The target is a histidine kinase/HSP90-like ATPase domain-containing protein from Streptomyces, possibly a single domain of it: MLLRTEFDAGGLPLLRSLVEEVGLRTGLAGAVRGALVQAVAEIAADAVEHGSGAGTVGIRSLDGALCCEVTEHGPGATAERSAGLGPRLAEALVTAPGAGGGRVRVHGTARGTSTTLSVPLPASATAPPATAPPAR

The starting binder is a nanobody (VHH) of 120 residues: EVQLVESGGGLVKPGGSLRLSCAASGFTVGDAVMAWFRQAPGKEREFVSAITLSGSTRYADSVKGRFTISRDNAKNSLYLQMNSLRAEDTAVYYCAAYVVSAIRPSPKYWGQGTLVTVSS

This is the structural model for those sequences.
Amino acid sequence: MLLRTEFDAGGLPLLRSLVEEVGLRTGLAGAVRGALVQAVAEIAADAVEHGSGAGTVGIRSLDGALCCEVTEHGPGATAERSAGLGPRLAEALVTAPGAGGGRVRVHGTARGTSTTLSVPLPASATAPPATAPPAR
Amino acid sequence: EVQLVESGGGLVKPGGSLRLSCAASGFTVGDAVMAWFRQAPGKEREFVSAITLSGSTRYADSVKGRFTISRDNAKNSLYLQMNSLRAEDTAVYYCAAYVVSAIRPSPKYWGQGTLVTVSS
Repeated sequence: MLLRTEFDAGGLPLLRSLVEEVGLRTGLAGAVRGALVQAVAEIAADAVEHGSGAGTVGIRSLDGALCCEVTEHGPGATAERSAGLGPRLAEALVTAPGAGGGRVRVHGTARGTSTTLSVPLPASATAPPATAPPAR
Repeated sequence: EVQLVESGGGLVKPGGSLRLSCAASGFTVGDAVMAWFRQAPGKEREFVSAITLSGSTRYADSVKGRFTISRDNAKNSLYLQMNSLRAEDTAVYYCAAYVVSAIRPSPKYWGQGTLVTVSS
């Protein structure tokens, strides 16, 4: 687990900054990183507006991809949720040409909604060499 | 062992100014996403401001234009300049650090807080 953090409406700006920093540290290209940050932001904003108003983001590296899970608590994904476009916007963002070929899945439960998304990592992000060249 | 120690809180009249400091040890502030949070009595802790490794800043809407976050890498410290203070800014202010990594968990650290009271 590279990052686990809670969020609410007031904390959405911090969430964007944290996701962006994880993307930078894991070596995502600018277009892929930008798509990821905006996609997570759209899902989180949807959870704030249409869920309990709060949630948790978990980010991990798994099988050559950066995987983000946004979890919210509230009515099930299908029951009393207003028409939110967050997950659909997130899917459009990470599947767009140049965004790296990401994926989005939504899972509704009795206790809330979990949305997972992933973008491919570059091959060199898995382990740096012991003596990496100097970087500026 | 990471430590964050806040200082600079106190009593101030509405419209006044304060500057909070957060001294960090056990890590370099330039390598973390640094943030300020606050908690008023009976309320949940809320986000105030953050600064990223590149120096990009973000603010809660309620403080935008009045508060300025900054850091000093030479002193390994984070600051919050608070101007035009209002009664609703009364809270305990907390420094937080998110030490982001590509290969390890990104631990989150909190300071013990410093009290700011805005009162006539």

The site centres on a target helix that offers hydrophobic P13, L14, L18 and V22 alongside polar S17 and charged R16, E20, E21 and R25, with L2 on a nearby strand. The nanobody's framework residues F37 and F47 lie against target L14, its CDR loops spread along the helix, and CDR3 also reaches the strand. Numbering is sequential along each chain and follows no antibody scheme. All structures and outcomes described here are computed predictions, and none comes from an experiment. Each candidate is built on and compared with the template, the best design so far, which at first is the starting binder.

The first candidate carries V33->H in CDR1, where the valine rests against target L18 and E21. Predicted binding is greatly reduced. The variant cannot be placed on the target with confidence, so it has no new contacts to read. A likely reason is that a larger, polar ring fits poorly where a compact hydrophobic side chain meets the helix.

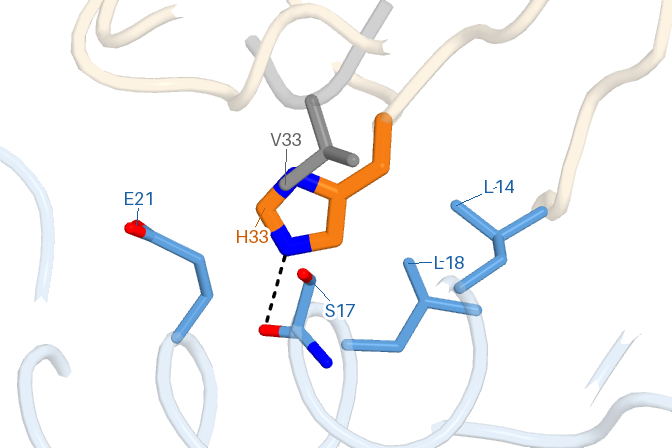
V33->H, with the old side chain in gray, the new one in orange and target L14, S17, L18 and E21 in blue. Each close-up shows one of several predicted models, with close polar atoms joined by dashes; the text counts only contacts that most of the models share.

R104->W replaces a CDR3 arginine that only grazes target L2. Predicted affinity falls, and no reliable bound arrangement emerges. So faint an original contact does not explain the loss, though a bulky aromatic group may alter how the loop sits.

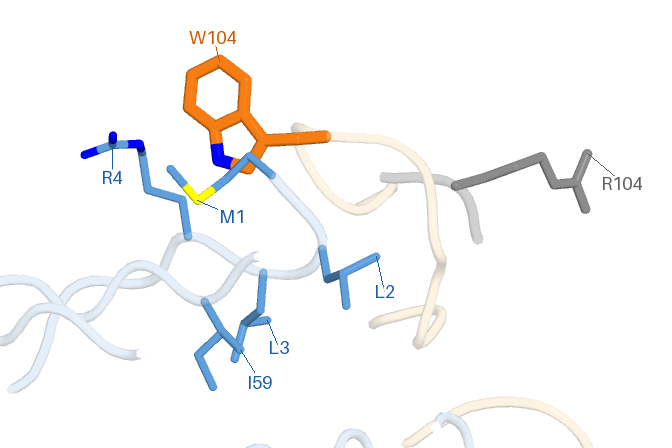
R104->W, laid onto the template's pose, near target M1, L2, L3, R4 and I59.

The next candidate pairs V33->I, at the contact with target L18 and E21, with S101->L, at a CDR3 serine that brushes target L2. Predicted binding is sharply reduced, and the binder's placement becomes uncertain. Isoleucine adds just one carbon, which could mean that space at position 33 is tight, but the leucine may equally be responsible.

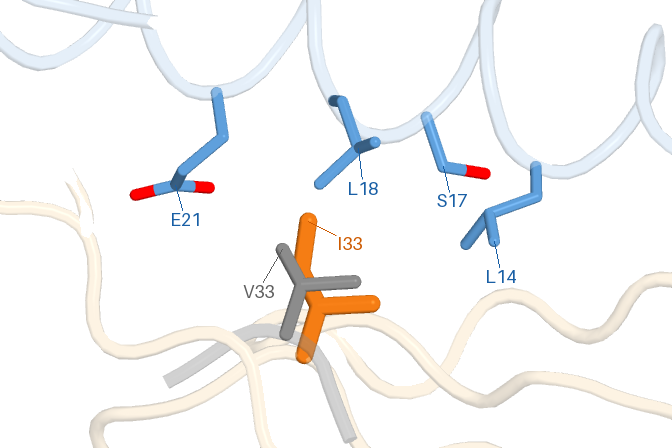
V33->I beside target L14, S17, L18 and E21.

I103->D puts a negative charge in CDR3, in place of an isoleucine in marginal contact with target L2. Predicted affinity falls. No dependable model of the complex results, and the contacts leave the cause open.

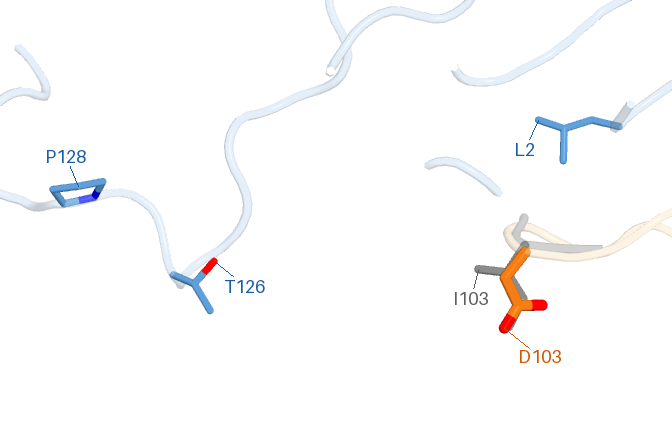
I103->D with target L2, T126 and P128.

V33->R, R58->A and Y59->I come together. Besides the valine on target L18 and E21, they replace a CDR2 tyrosine that skims target P13 and an arginine that lies against target P13 and R16, hydrogen-bonds to S17 and forms a salt bridge with E20. Predicted affinity falls steeply, with no trustworthy placement of the binder. Both crowding at position 33 and the removal of the R58 interactions are plausible causes, and this candidate cannot separate them.

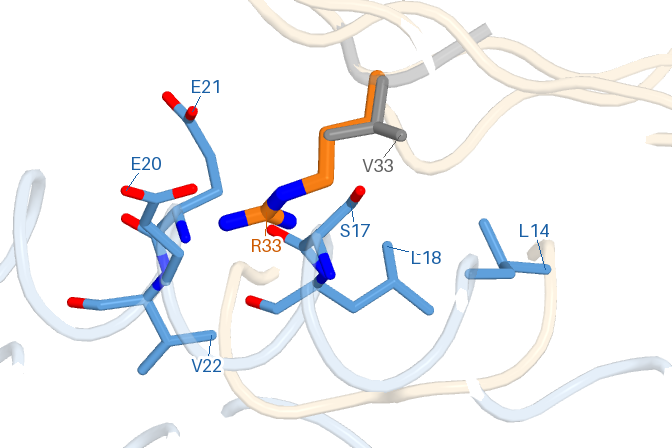
V33->R, laid onto the template's pose, among target L14, S17, L18, E20, E21 and V22.

Another candidate combines T52->G in CDR2 with P105->L and S106->A in CDR3. In the template, T52 sits against target S17, P105 lightly touches target M1 and L2, and S106 hydrogen-bonds to the backbone of target L2. Predicted binding is improved, and all three mutations enter the template.

L105 now makes the backbone hydrogen bond with target L2, while its side chain settles against target L3, L18 and E21. G52 and A106 have no lasting contacts. Binder I103 and R104 pick up target L2, and I103 also meets target R25, while V100 loses its packing against target V22 and A102 against target R25. The leucine may help by spanning strand and helix, but no single mutation can be credited.

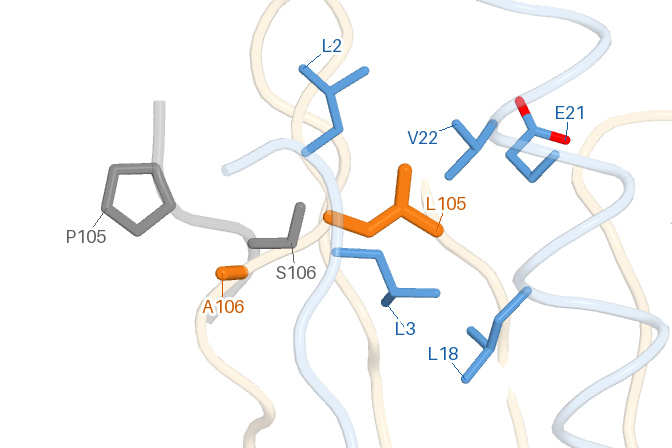
P105->L and S106->A with target L2, L3, L18, E21 and V22, the old binder laid onto the new pose.

L53->S changes a CDR2 leucine that leans on target E21. Predicted affinity rises markedly, and the serine is carried forward. S53 hydrogen-bonds to target E21 through both its backbone and its side chain, and binder D31 gains a backbone hydrogen bond to target R25. A small hydroxyl probably suits this spot because it satisfies the carboxylate, as leucine cannot, and lets the backbone come close.

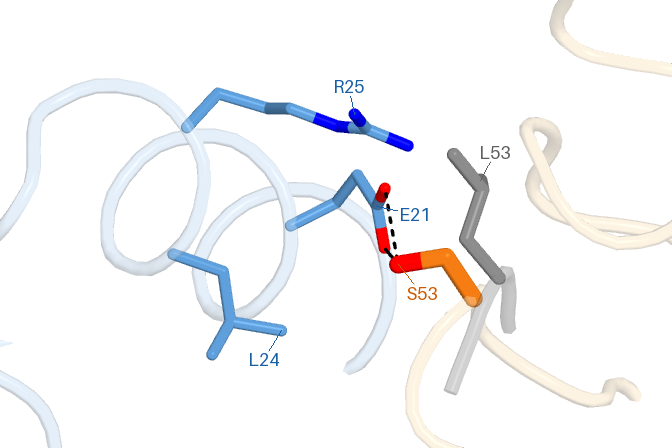
L53->S facing target E21, L24 and R25.

S53->R and A102->L replace that hydrogen-bonding serine and a CDR3 alanine at the edge of contact with target R25. Predicted binding is reduced. R53 forms a salt bridge with target E21, but the serine's hydrogen bonds are gone and the new positive charge lies close to target R25. L102 finds no stable partner. The binder shifts, bringing L105 against target R4 and undoing the contacts of I103 and R104. Charge repulsion may offset the salt bridge, although the leucine could share the blame.

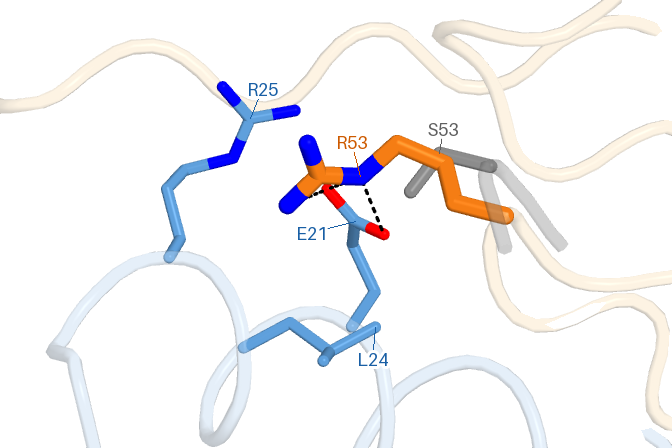
S53->R with target E21, L24 and R25.

V33->S and S53->D alter the valine on target L18 and E21 and the serine bonded to the same glutamate. The result is a large fall in predicted affinity, and the complex is no longer modelled with confidence. An aspartate would be expected to repel target E21, and a serine at 33 would give up hydrophobic packing, so either or both may matter.

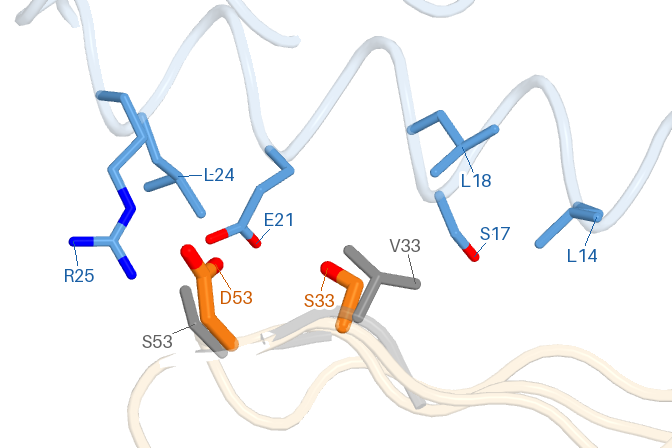
V33->S and S53->D, laid onto the template's pose, with target L14, S17, L18, E21, L24 and R25.

S53->H is tried alongside I103->R, at the serine bonded to target E21 and the isoleucine that now rests on target L2 and R25. Predicted binding is reduced. H53 keeps a side-chain hydrogen bond to target E21 but lacks the backbone one, and R103 trades the isoleucine's partners for target P128. Either loss could contribute.

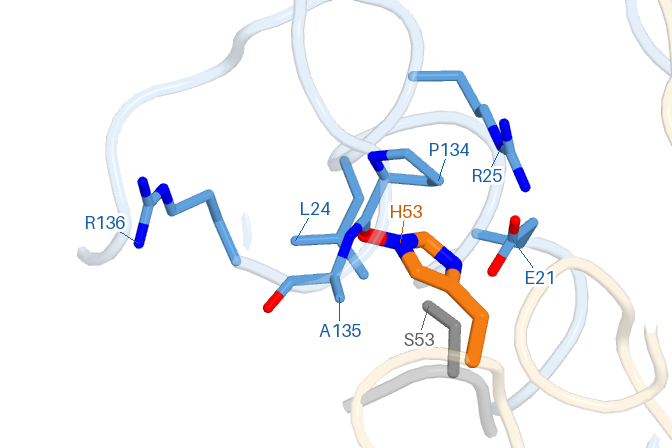
S53->H with target E21, L24 and R25, as well as P134, A135 and R136.

V100->L and L105->Y enlarge two CDR3 side chains. In the current template, V100 touches target R25, while L105 bonds to the backbone of target L2 and nestles among target L3, L18, E21 and V22. Predicted binding is essentially unchanged, so the template stays. L100 lies against target E21 and makes a backbone hydrogen bond to R25. Y105 bonds to the backbone of target M1 and contacts R4, and binder R104 loses target L2. The new contacts may balance the lost ones, or the packing of L105 may matter less than it appears to.

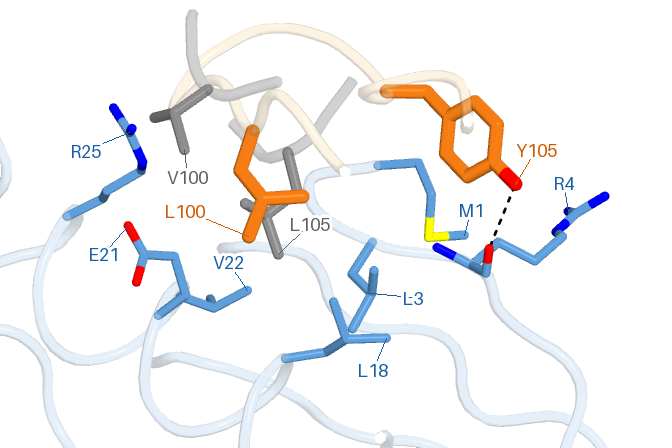
L105->Y and V100->L with target M1, L3, R4, L18, E21, V22 and R25, the old binder laid onto the new pose.

S53->N, Y59->L and L105->K change the serine on target E21, the tyrosine just reaching target P13, and the leucine between the target's strand and helix. Predicted affinity falls a long way. N53 retains the backbone hydrogen bond to target E21 without the side-chain one, and neither L59 nor K105 holds a steady contact. The binder moves, so that V100 meets target E21 and V22 while I103 and R104 lose their packing. A lysine is plausibly unwelcome in the leucine's largely hydrophobic surroundings, but its effect is not isolated.

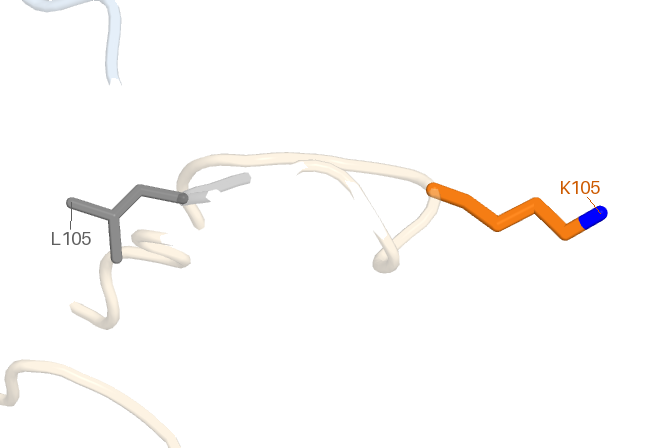
L105->K, the old binder laid onto the new pose, with no target residue near enough to be drawn.

S53->H is then made alone, again replacing the serine bonded to target E21. Predicted binding is reduced. The histidine touches target E21 and L24 and hydrogen-bonds to the glutamate, but the backbone bond is missing. This suggests that added bulk is no substitute for engaging E21 through both backbone and side chain, which only serine does among the residues tried.

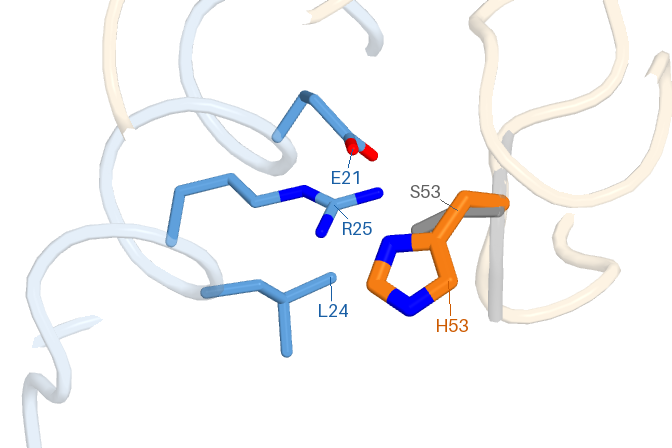
S53->H next to target E21, L24 and R25.

L105->P and P107->K restore the starting proline at 105 and replace a proline that has no stable target contact. The outgoing leucine bonds to the backbone of target L2 and touches target L3, L18, E21 and V22. Predicted affinity rises, and this candidate becomes the template.

P105 only brushes target M1 and L2, and binder I103 and R104 lose their packing. In exchange, V33 adds target S17 and V100 adds target E21 and V22. K107 has no consistent partner, so the mutated residues' own contacts do not explain the gain. Moving the proline may reshape CDR3 so that the binder sits better on the helix.

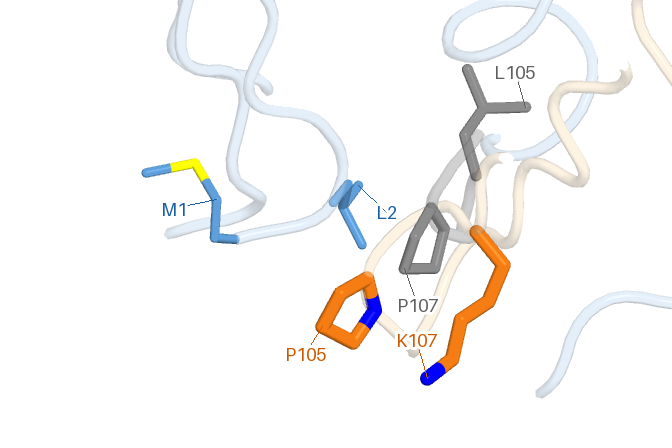
L105->P and P107->K with target M1 and L2, the old binder laid onto the new pose.

Y98->F and I103->D change a CDR3 tyrosine lying on target L14 and L18 and an isoleucine that once more hardly reaches target L2. Predicted binding is about the same, and neither mutation is kept. F98 covers the same leucines, which suggests that the ring matters more than the hydroxyl. D103 stays peripheral, and binder D31 gains a salt bridge with target R25. Since I103->D alone reduces predicted binding in the starting design, its effect seems to depend on the surrounding sequence.

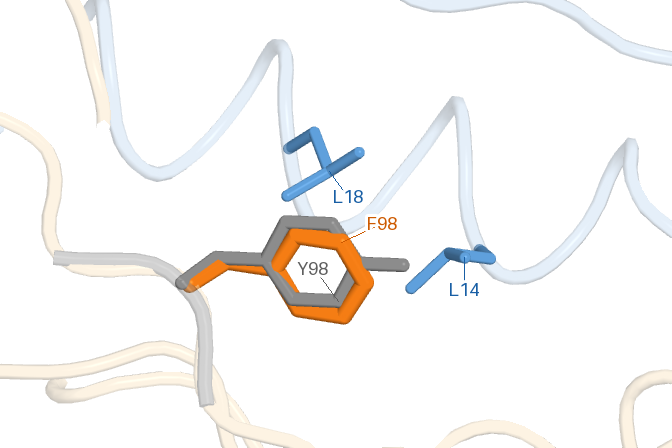
Y98->F against target L14 and L18.

The best design overall carries T52->G, L53->S, S106->A and P107->K, with a confidently modelled interface and predicted binding greatly improved over the start: EVQLVESGGGLVKPGGSLRLSCAASGFTVGDAVMAWFRQAPGKEREFVSAIGSSGSTRYADSVKGRFTISRDNAKNSLYLQMNSLRAEDTAVYYCAAYVVSAIRPAKKYWGQGTLVTVSS

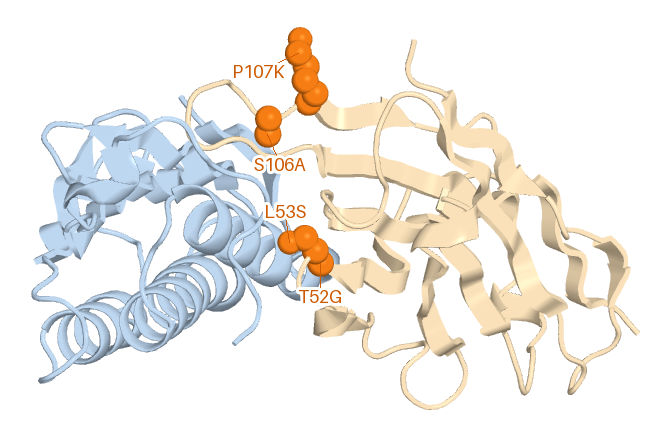
The whole final complex, with the target in pale blue, the binder in pale orange and the side chains that differ from the start as orange spheres.

The predictions favor a binder that covers the hydrophobic part of the target helix and pairs with its charged edge. Aromatic F37, F47 and Y98 surround target L14, with F47 also on P13 and Y98 on L18, and phenylalanine appears acceptable at 98. A compact valine at 33 meets target S17, L18 and E21. Every candidate that replaces it fares much worse, although only histidine is tested alone. On the polar side, R58 pairs with target S17 and E20, and a small hydrogen-bonding serine at 53, facing target E21, gives the clearest gain from a single mutation.

In CDR3, the favored design sets small hydrophobic V100 and A102 against the helix around target R25, and A106 makes the backbone hydrogen bond with target L2. Proline at 105 with lysine at 107 is preferred as a pair, despite making little direct contact. The changes to avoid are bulk or polarity at 33, larger or charged side chains at 53, tryptophan at 104 and, on less direct evidence, lysine at 105 or the loss of R58.